The starting design was a 122-residue nanobody modelled against a YdaS family helix-turn-helix protein from Gammaproteobacteria. No binding was measured, and every structure and outcome here is a computed prediction.

Target sequence: PMDTLHPDSLVIERLGGPVKLARRLGISNRQRVQNWKARGIPADVLLANPWLRRKVMQARAEAERAGQEMVNAA

Starting nanobody: QVQLQESGGGLVQAGGSLRLSCAASGTGSSGFIMGWYRQAPGKEREFVATIDRDGDTDYADSVKGRFTISRDNAKNTVYLQMNSLKPEDTAVYYCAVIRISPLTGVFLERYWGQGTQVTVSS

Folding the sequences together gives this model.
């Protein structure tokens, strides 16, 4: 079996899931954080939370690097 | 197609150790992340550990210092060394392969193994 996910979902999972991340960020609407799994974490949240931004930028860069390697190997 | 085969699960007493293995095939030459997740009865599947092609690792807080993920790129195999096991570690452990989607170049595709049972008795 297989599923498809936004790269930021991997970060959210690694931080213990959307409920735990929402608590850590002080966000009461847990559904807002759940929605980031599909849409990505918003830029304003990343600017306000440099520790989270570093993790997200690393995950997105890894995905982009893997895609570039696939193109270059072709 | 991506195929994953897990092994190494079993019954062990608390304080003991197990080593899980997962061999991947059908991944092609593209870069990918390998990892382990686990699911206890009645709970959602949770992240345990990942390792990328360069060897960079990430761990859930609940397993740091006790579990070690490693990979053998030549064999496309990921390992999870689980030490100081606790009854709370009892779960089905799933191997995962994560790669960028070739259709989108942005989203990830995550492939799951069939799972291997780890039971830690007190």

Numbering runs sequentially along each chain, without an antibody numbering scheme, and residues are the binder's unless marked as the target's. The CDR3 loop lay along the target's N-terminal strand, with Leu108, Arg110 and the neighbouring framework residue Trp112 making backbone hydrogen bonds to it. Tyr37, Phe47, Thr50 and Asp58 faced the target's Glu13 and Arg14, while Ile100 and Pro102 rested on its C-terminal helix. Each round altered the incumbent, the best design up to that point.

## Round 1: Arg53His and Asp58Tyr

In CDR2, Arg53 formed a salt bridge with the target's Glu69, and Asp58 formed one with its Arg14. We'd expect this variant to bind more strongly than the start, and it became the incumbent.

His53 made no lasting contact, Tyr58 packed against the target's Arg14, and Leu108 reached its Leu10. An aromatic ring is a good partner for arginine's flat, charged end, which may have outweighed the lost salt bridges.

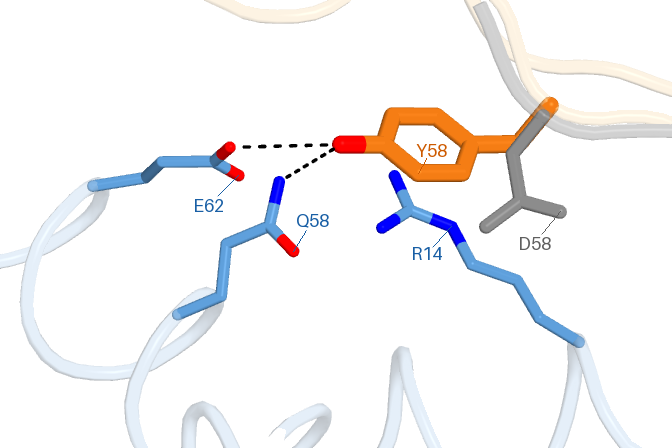
Asp58Tyr near the target's Arg14 and Glu62, with the old side chain gray, the new one orange and target residues blue. Throughout, dashed lines are the polar contacts of just the one model drawn; some don't hold up in repeat predictions, and the text doesn't count them.

## Round 2: Gly31Asp and Arg110Tyr

Gly31 in CDR1 grazed the target's Ala66. Arg110 bridged the target's Asp3 and Glu13 and lay against its Leu5. As a binder, the variant was predicted to be inferior to the incumbent and was dropped.

Tyr110 kept the backbone bond and hydrogen-bonded to the target's Ser9 and Glu13, but could form no salt bridges. Asp31 also brought negative charge near the target's Glu69, so either substitution could have hurt.

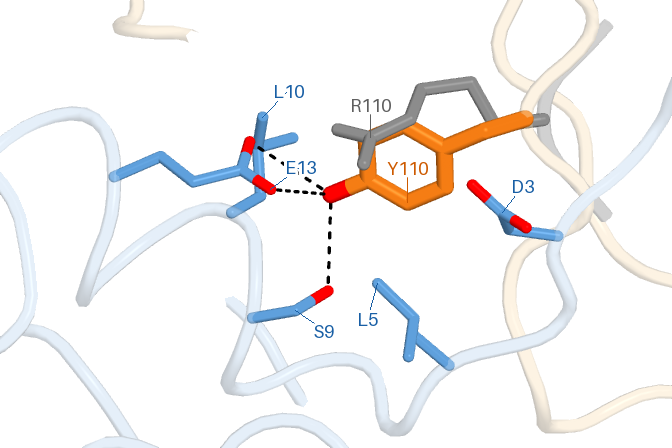
Arg110Tyr with the target's Asp3, Leu5, Ser9 and Glu13.

## Round 3: Phe107Tyr and Leu108Gln

In CDR3, Phe107 covered the target's Thr4, Leu5 and His6, and Leu108 touched its Leu5, Pro7 and Leu10. Next to the incumbent, this variant bound worse in the model and was set aside.

Tyr107 kept the same partners. Gln108 held its backbone bond but stopped packing on both target leucines, suggesting that a polar amide suits this greasy patch poorly.

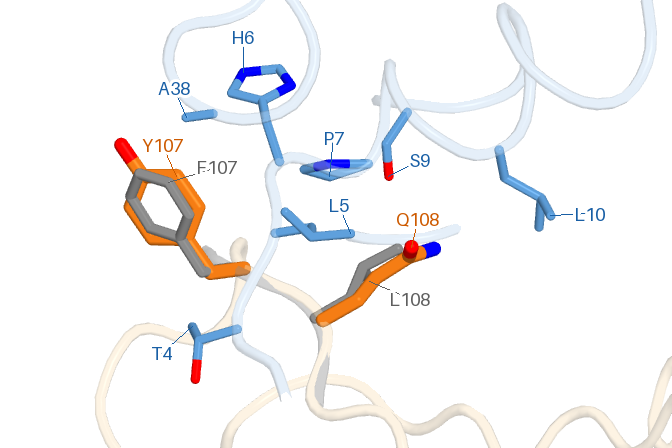
Phe107Tyr and Leu108Gln beside the target's Leu5, His6, Pro7 and Leu10.

## Round 4: Glu109Arg and Arg110Asn

Glu109 rested on the target's Met2, next to Arg110 and its salt bridges. Predicted affinity was severely compromised, and the incumbent stayed.

The model found no reliable placement, so no new contacts can be described. Asparagine is probably too short and too neutral to link the target's acids, though this pair cannot apportion blame.

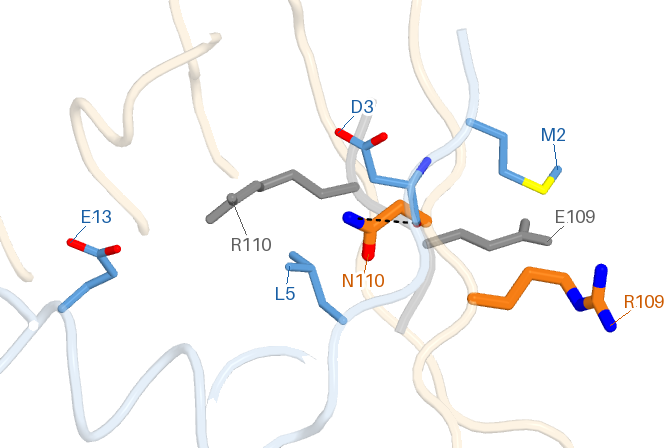
Glu109Arg and Arg110Asn with the target's Met2, Asp3, Leu5 and Glu13.

## Round 5: Gly31Phe and Arg110Val

Gly31 sat at the edge of the target's Ala66, and Arg110 spanned its Asp3 and Glu13. These substitutions were expected to lower affinity sharply and were rejected.

The binder's position was left uncertain. Valine offers the acids no partner, and the bulk of Phe31 may have added a problem of its own.

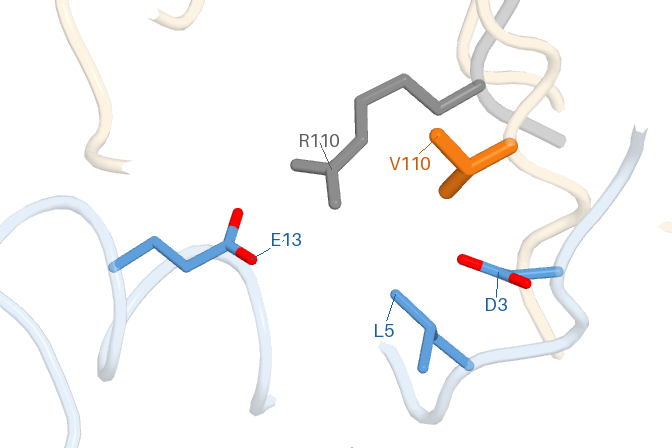
Arg110Val with the target's Asp3, Leu5 and Glu13.

## Round 6: Gly31Pro, Asp52Ser and Phe107Arg

Gly31 made only its glancing contact, Asp52 sat near the like-charged target Glu62, and Phe107 lay on the target's Thr4 to His6. The modelled variant bound more strongly than the incumbent and replaced it.

Arg107 packed on the target's His6 and hydrogen-bonded to the backbone of its Ala38. Pro31 and Ser52 made no steady contacts, but Phe32 settled onto the target's Glu62, Ala63 and Ala66. Relieved repulsion, a stiffer CDR1 and the new hydrogen bond could all have contributed.

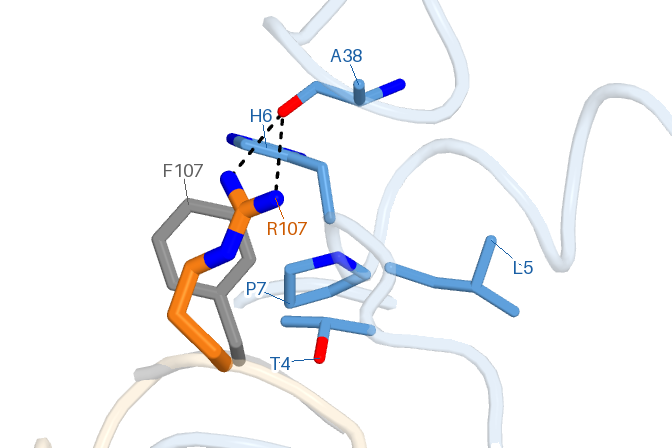
Phe107Arg near the target's His6 and Ala38.

## Round 7: Arg107Thr, Leu108Gln and Arg110Met

These CDR3 residues touched the target's His6 and Ala38, its leucine patch, and its acidic pair, respectively. We'd expect much weaker binding than the incumbent's, so none of the substitutions was kept.

No dependable complex emerged. Removing a hydrogen bond donor, a hydrophobic anchor and the bridging charge together plausibly left the loop too little grip.

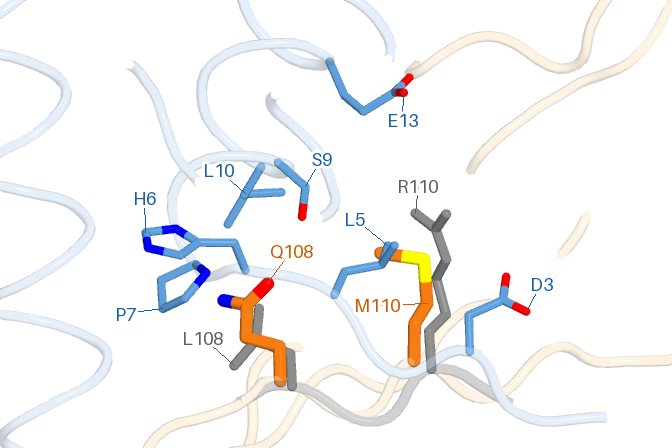
Leu108Gln and Arg110Met with the target's Asp3, Leu5, Leu10 and Glu13.

## Round 8: Leu108Gln, Glu109Ala and Tyr111Trp

Leu108 occupied the target's leucine patch, while Glu109 and Tyr111 both touched its Met2. The substitutions presumably made an inferior binder, and the incumbent remained.

Ala109 and Trp111 still met the target's Met2, but Gln108 again gave up the leucine packing, making it a likely culprit. Phe32 also left the target's helix, while Ile33 and Ser52 picked up its Glu62.

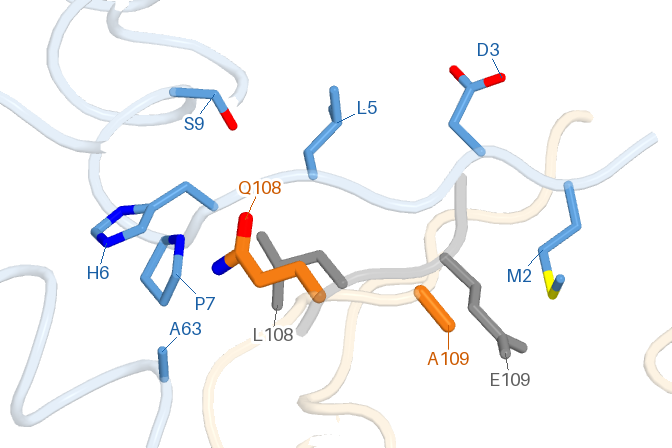
Leu108Gln and Glu109Ala near the target's Met2, Leu5 and Pro7.

## Round 9: Tyr58Glu and Leu103Pro

Tyr58 leaned on the target's Arg14, and Leu103 in CDR3 had no regular partner. Beside the incumbent, the variant was predicted to bind far worse and was discarded.

Glu58 touched the target's Arg14 without forming a salt bridge. Pro103 made no lasting contact, Ser30 reached the target's Met70, and Phe32 lost its helix contacts. The missing ring or a proline-distorted loop could be responsible.

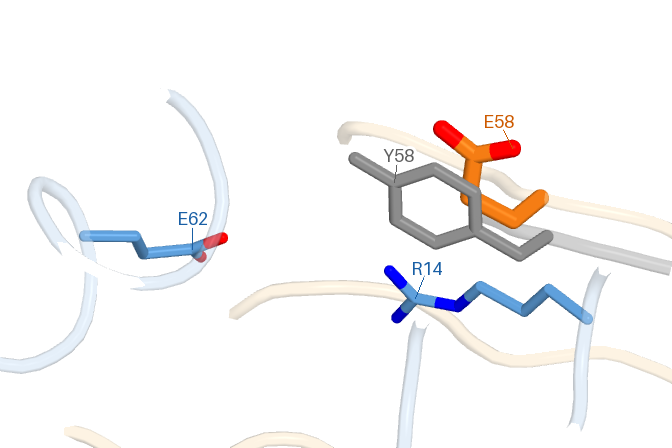
Tyr58Glu near the target's Arg14 and Glu62.

## Round 10: Thr50Ile, Pro102Gly and Arg107Asn

Thr50 in CDR2 and Pro102 only brushed the target's Arg14 and Met70, respectively, while Arg107 reached its His6 and Ala38. Computed affinity fell steeply, and the incumbent held.

The model could not place this variant with confidence. Glycine may have loosened CDR3, and asparagine lacks arginine's reach, but neither effect was isolated.

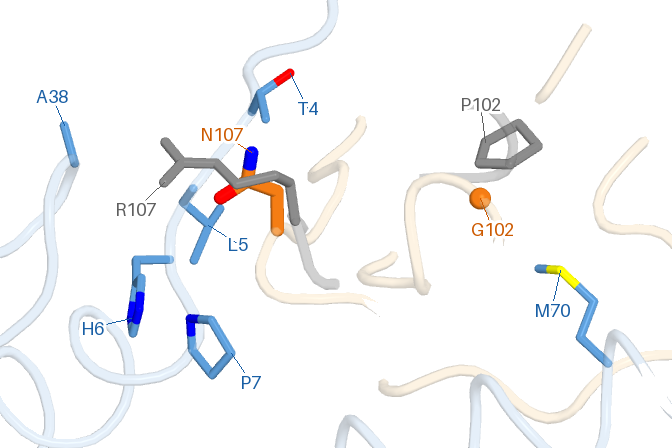
Pro102Gly and Arg107Asn with the target's His6, Ala38 and Met70.

## Round 11: Phe32Tyr and Arg110Lys

Phe32 packed on the target's Glu62, Ala63 and Ala66, and Arg110 joined its Asp3 and Glu13. The pair was expected to lower affinity and was not carried forward.

Tyr32 traded contact with the target's Glu62 for a hydrogen bond to its Ala63 backbone. Lys110 retained the salt bridge to the target's Glu13 but lost the one to its Asp3, along with the packing on its Leu5. Charge alone seems insufficient here, since arginine's broad tip can engage both acids.

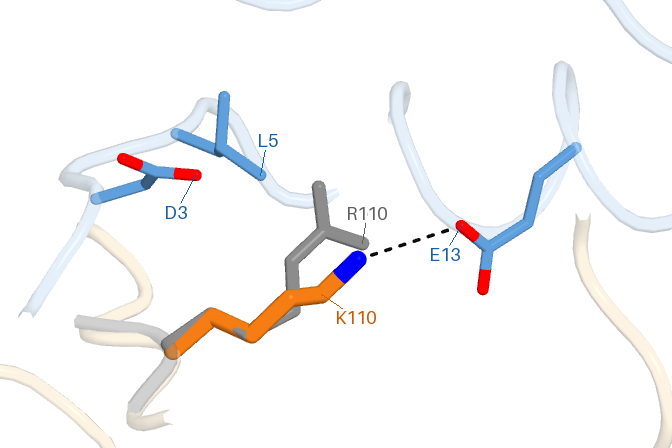
Arg110Lys with the target's Asp3, Leu5 and Glu13.

## Round 12: Tyr58Thr and Arg110Gln

Tyr58 covered the target's Arg14, and Arg110 paired with its Asp3 and Glu13. In the model, the variant bound much less strongly than the incumbent, which stayed in place.

No trustworthy arrangement was found, perhaps because the ring and the charge that served neighbouring target residues disappeared together.

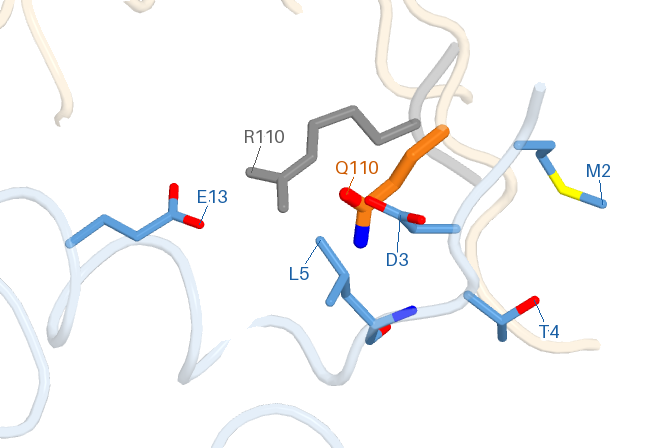
Arg110Gln overlaid on the incumbent's pose, with the target's Asp3, Leu5 and Glu13.

## Round 13: Ser101Gly and Arg110Leu

Ser101 skimmed the target's Met70, while Arg110 combined salt bridges with packing on its Leu5. We'd expect far weaker binding from this variant, and it was dropped.

Gly101 still skimmed the same residue, and Leu110 preserved the backbone bond and packing without the salt bridges. Val106 gained contacts, but hydrogen bonds from Tyr37 to the target's Glu13 and from Trp112 to its Pro1 vanished. Arginine may therefore help hold the surrounding interface in register.

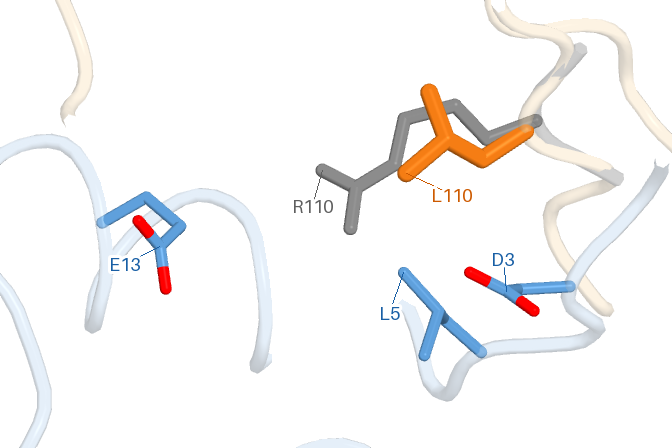
Arg110Leu with the target's Asp3, Leu5 and Glu13.

## Round 14: Thr50Lys and Tyr58Val

Both original residues faced the target's Arg14, Thr50 lightly and Tyr58 more closely. The result was presumably a far poorer binder, leaving the incumbent unchanged.

The predicted placement was unreliable. Lysine would put positive charge near the target's arginine just as valine removed the ring beside it.

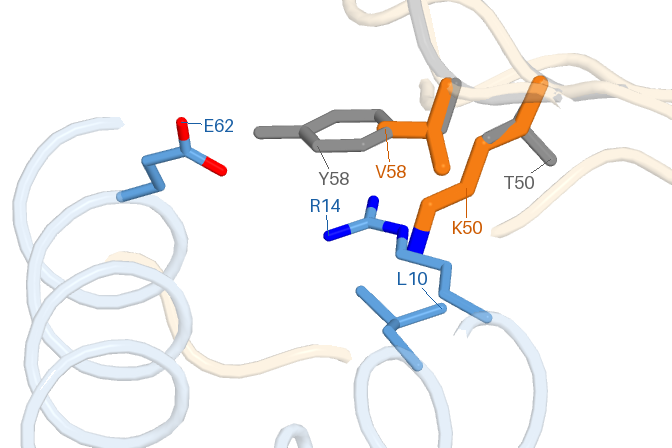
Thr50Lys and Tyr58Val overlaid on the incumbent's pose, near the target's Leu10, Arg14 and Glu62.

## Round 15: Ile100Val and Glu109Arg

Ile100 touched the target's Ala63, Ala66, Gly67 and Met70, and Glu109 lay on its Met2. Next to the incumbent, the variant was predicted to bind better, and it took over.

Val100 touched only the target's Gly67, but Pro102 gained its Gly67 and Val71, and Val106 its Ala63. The smaller side chain may have let the loop settle against the helix. Arg109 still packed on the target's Met2, and its charge may suit a strand carrying the target's Asp3. Its presence here also points to Arg110Asn as the trouble in round 4.

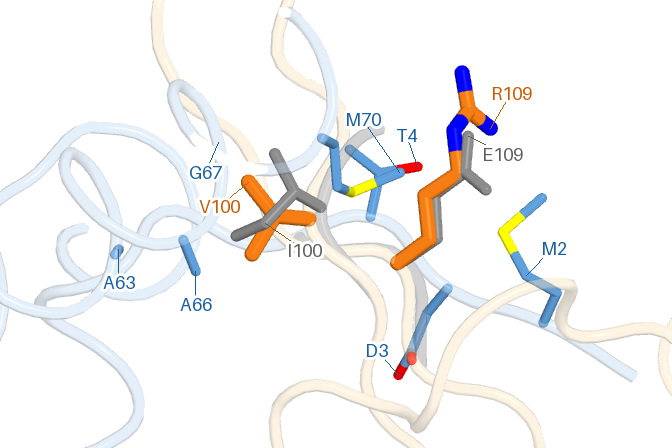
Ile100Val and Glu109Arg with the target's Met2, Asp3, Ala63 and Gly67.

## Round 16: Tyr58Gln and Arg109Glu

Tyr58 packed on the target's Arg14, and Arg109 on its Met2. Predicted affinity was reduced, so the incumbent stood.

Gln58 kept its partner, while Glu109 only grazed the target's Asp3. Val100 regained the target's Ala66, but Pro102 left the helix and Ile33 lost the target's Leu10. Both the missing ring and the reversed charge are plausible causes.

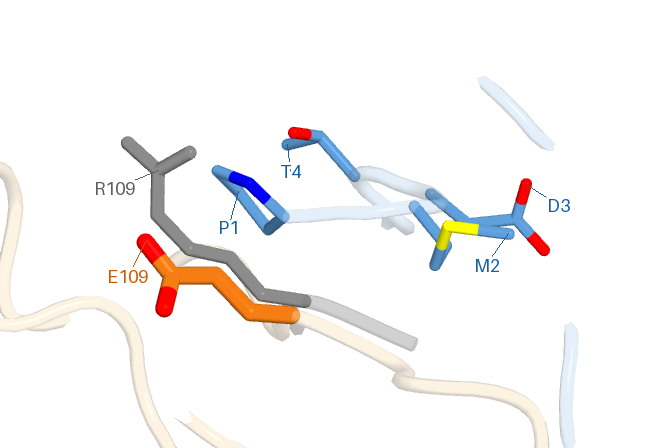
Arg109Glu near the target's Met2 and Asp3.

## Round 17: His53Thr and Ile98Tyr

His53 had no stable partner, and Ile98 in CDR3 lay just within reach of the target's Leu10. The substitutions were expected to leave affinity about the same, and the incumbent was retained.

Thr53 stayed free, Tyr98 packed on the target's Leu10, and Thr50 hydrogen-bonded to its Arg14. However, Tyr37 lost its bond to the target's Glu13, and Leu108 its contact with the target's His6. Gains and losses apparently cancelled.

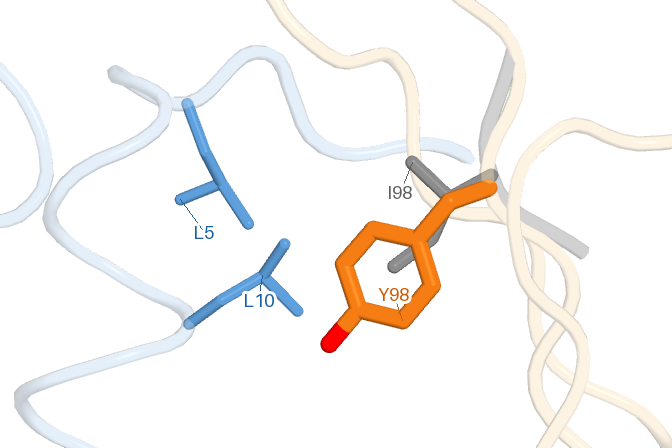
Ile98Tyr beside the target's Leu5 and Leu10.

## Round 18: His53Thr, Val106Ile and Arg109Glu

His53 was unengaged, Val106 sat on the target's Ala63 and Glu64, and Arg109 touched its Met2. The modelled variant bound less strongly than the incumbent and was set aside.

Thr53 remained free, Ile106 left the helix and merely brushed the target's Pro7, and Glu109 kept the target's Met2. Pro102 and Ile33 lost the same contacts as in round 16, implicating the shared Arg109Glu, although the larger Ile106 may also have fitted poorly.

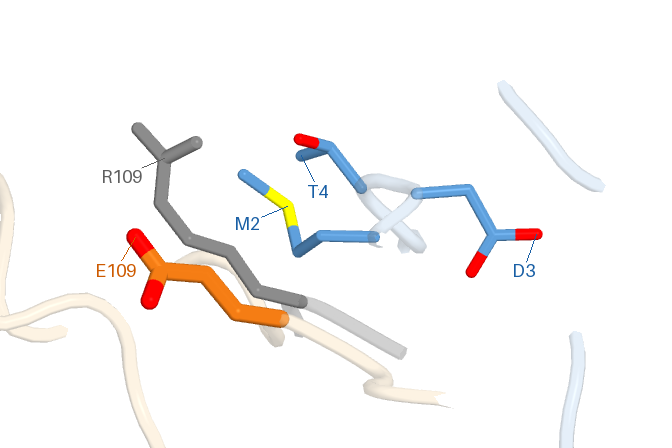
Arg109Glu with the target's Met2, Asp3 and Thr4.

## Round 19: Asp54Tyr and Arg110Tyr

Asp54 in CDR2 made no consistent contact, while Arg110 tied together the target's Asp3, Leu5 and Glu13. We'd expect weaker binding than the incumbent's, and the variant was not kept.

Tyr54 packed on the target's Arg65 and hydrogen-bonded to its Glu69. Tyr110 hydrogen-bonded to the target's Glu13 but lost the salt bridges and backbone bond, and Phe32 left the helix. New contacts at the rim apparently could not repay these losses.

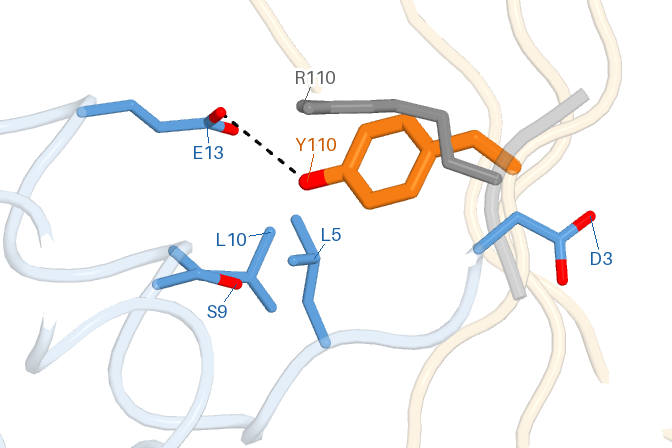
Arg110Tyr among the target's Asp3, Leu5, Ser9 and Glu13.

## The resulting design

The best design came from round 15 and carried Gly31Pro, Asp52Ser, Arg53His, Asp58Tyr, Ile100Val, Phe107Arg and Glu109Arg. It was predicted to bind far better than the start, with a confidently modelled interface.

Final sequence: QVQLQESGGGLVQAGGSLRLSCAASGTGSSPFIMGWYRQAPGKEREFVATISHDGDTYYADSVKGRFTISRDNAKNTVYLQMNSLKPEDTAVYYCAVIRVSPLTGVRLRRYWGQGTQVTVSS

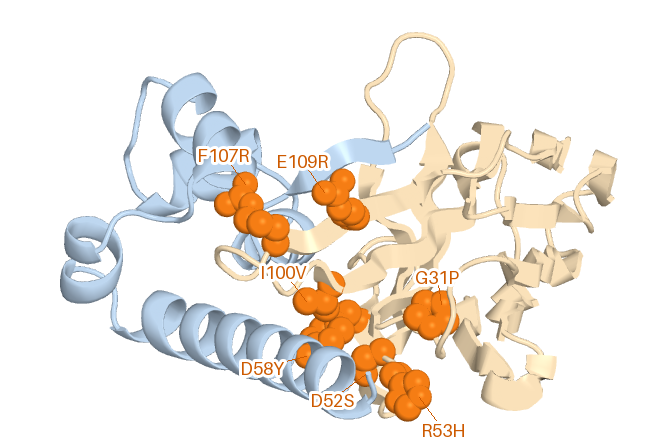
The final complex, with the target pale blue, the binder pale orange and side chains that differ from the start as orange spheres.

## What this target wants

The predictions favor a CDR3 that pairs with the target's N-terminal strand through the backbones of Leu108, Arg110 and adjoining Trp112. Arginine at 110 has the strongest support: it bridged the target's Asp3 and Glu13, and every variant replacing it fared worse, though always alongside other substitutions. Position 108 appears to need a hydrophobic side chain for the target's Leu5, Pro7 and Leu10, and position 58 an aromatic ring against its Arg14, with Phe47 and Tyr37 supporting that helix.

With less certainty, the models favor arginine at 107 and 109, Phe32 against the target's C-terminal helix, and compact nonpolar residues at 100, 102 and 106. They argue against glutamine at 108, small or polar replacements for Tyr58, acids at 31, 52 or 109 near the target's own acids, and giving up Arg110 for extra contacts at the rim.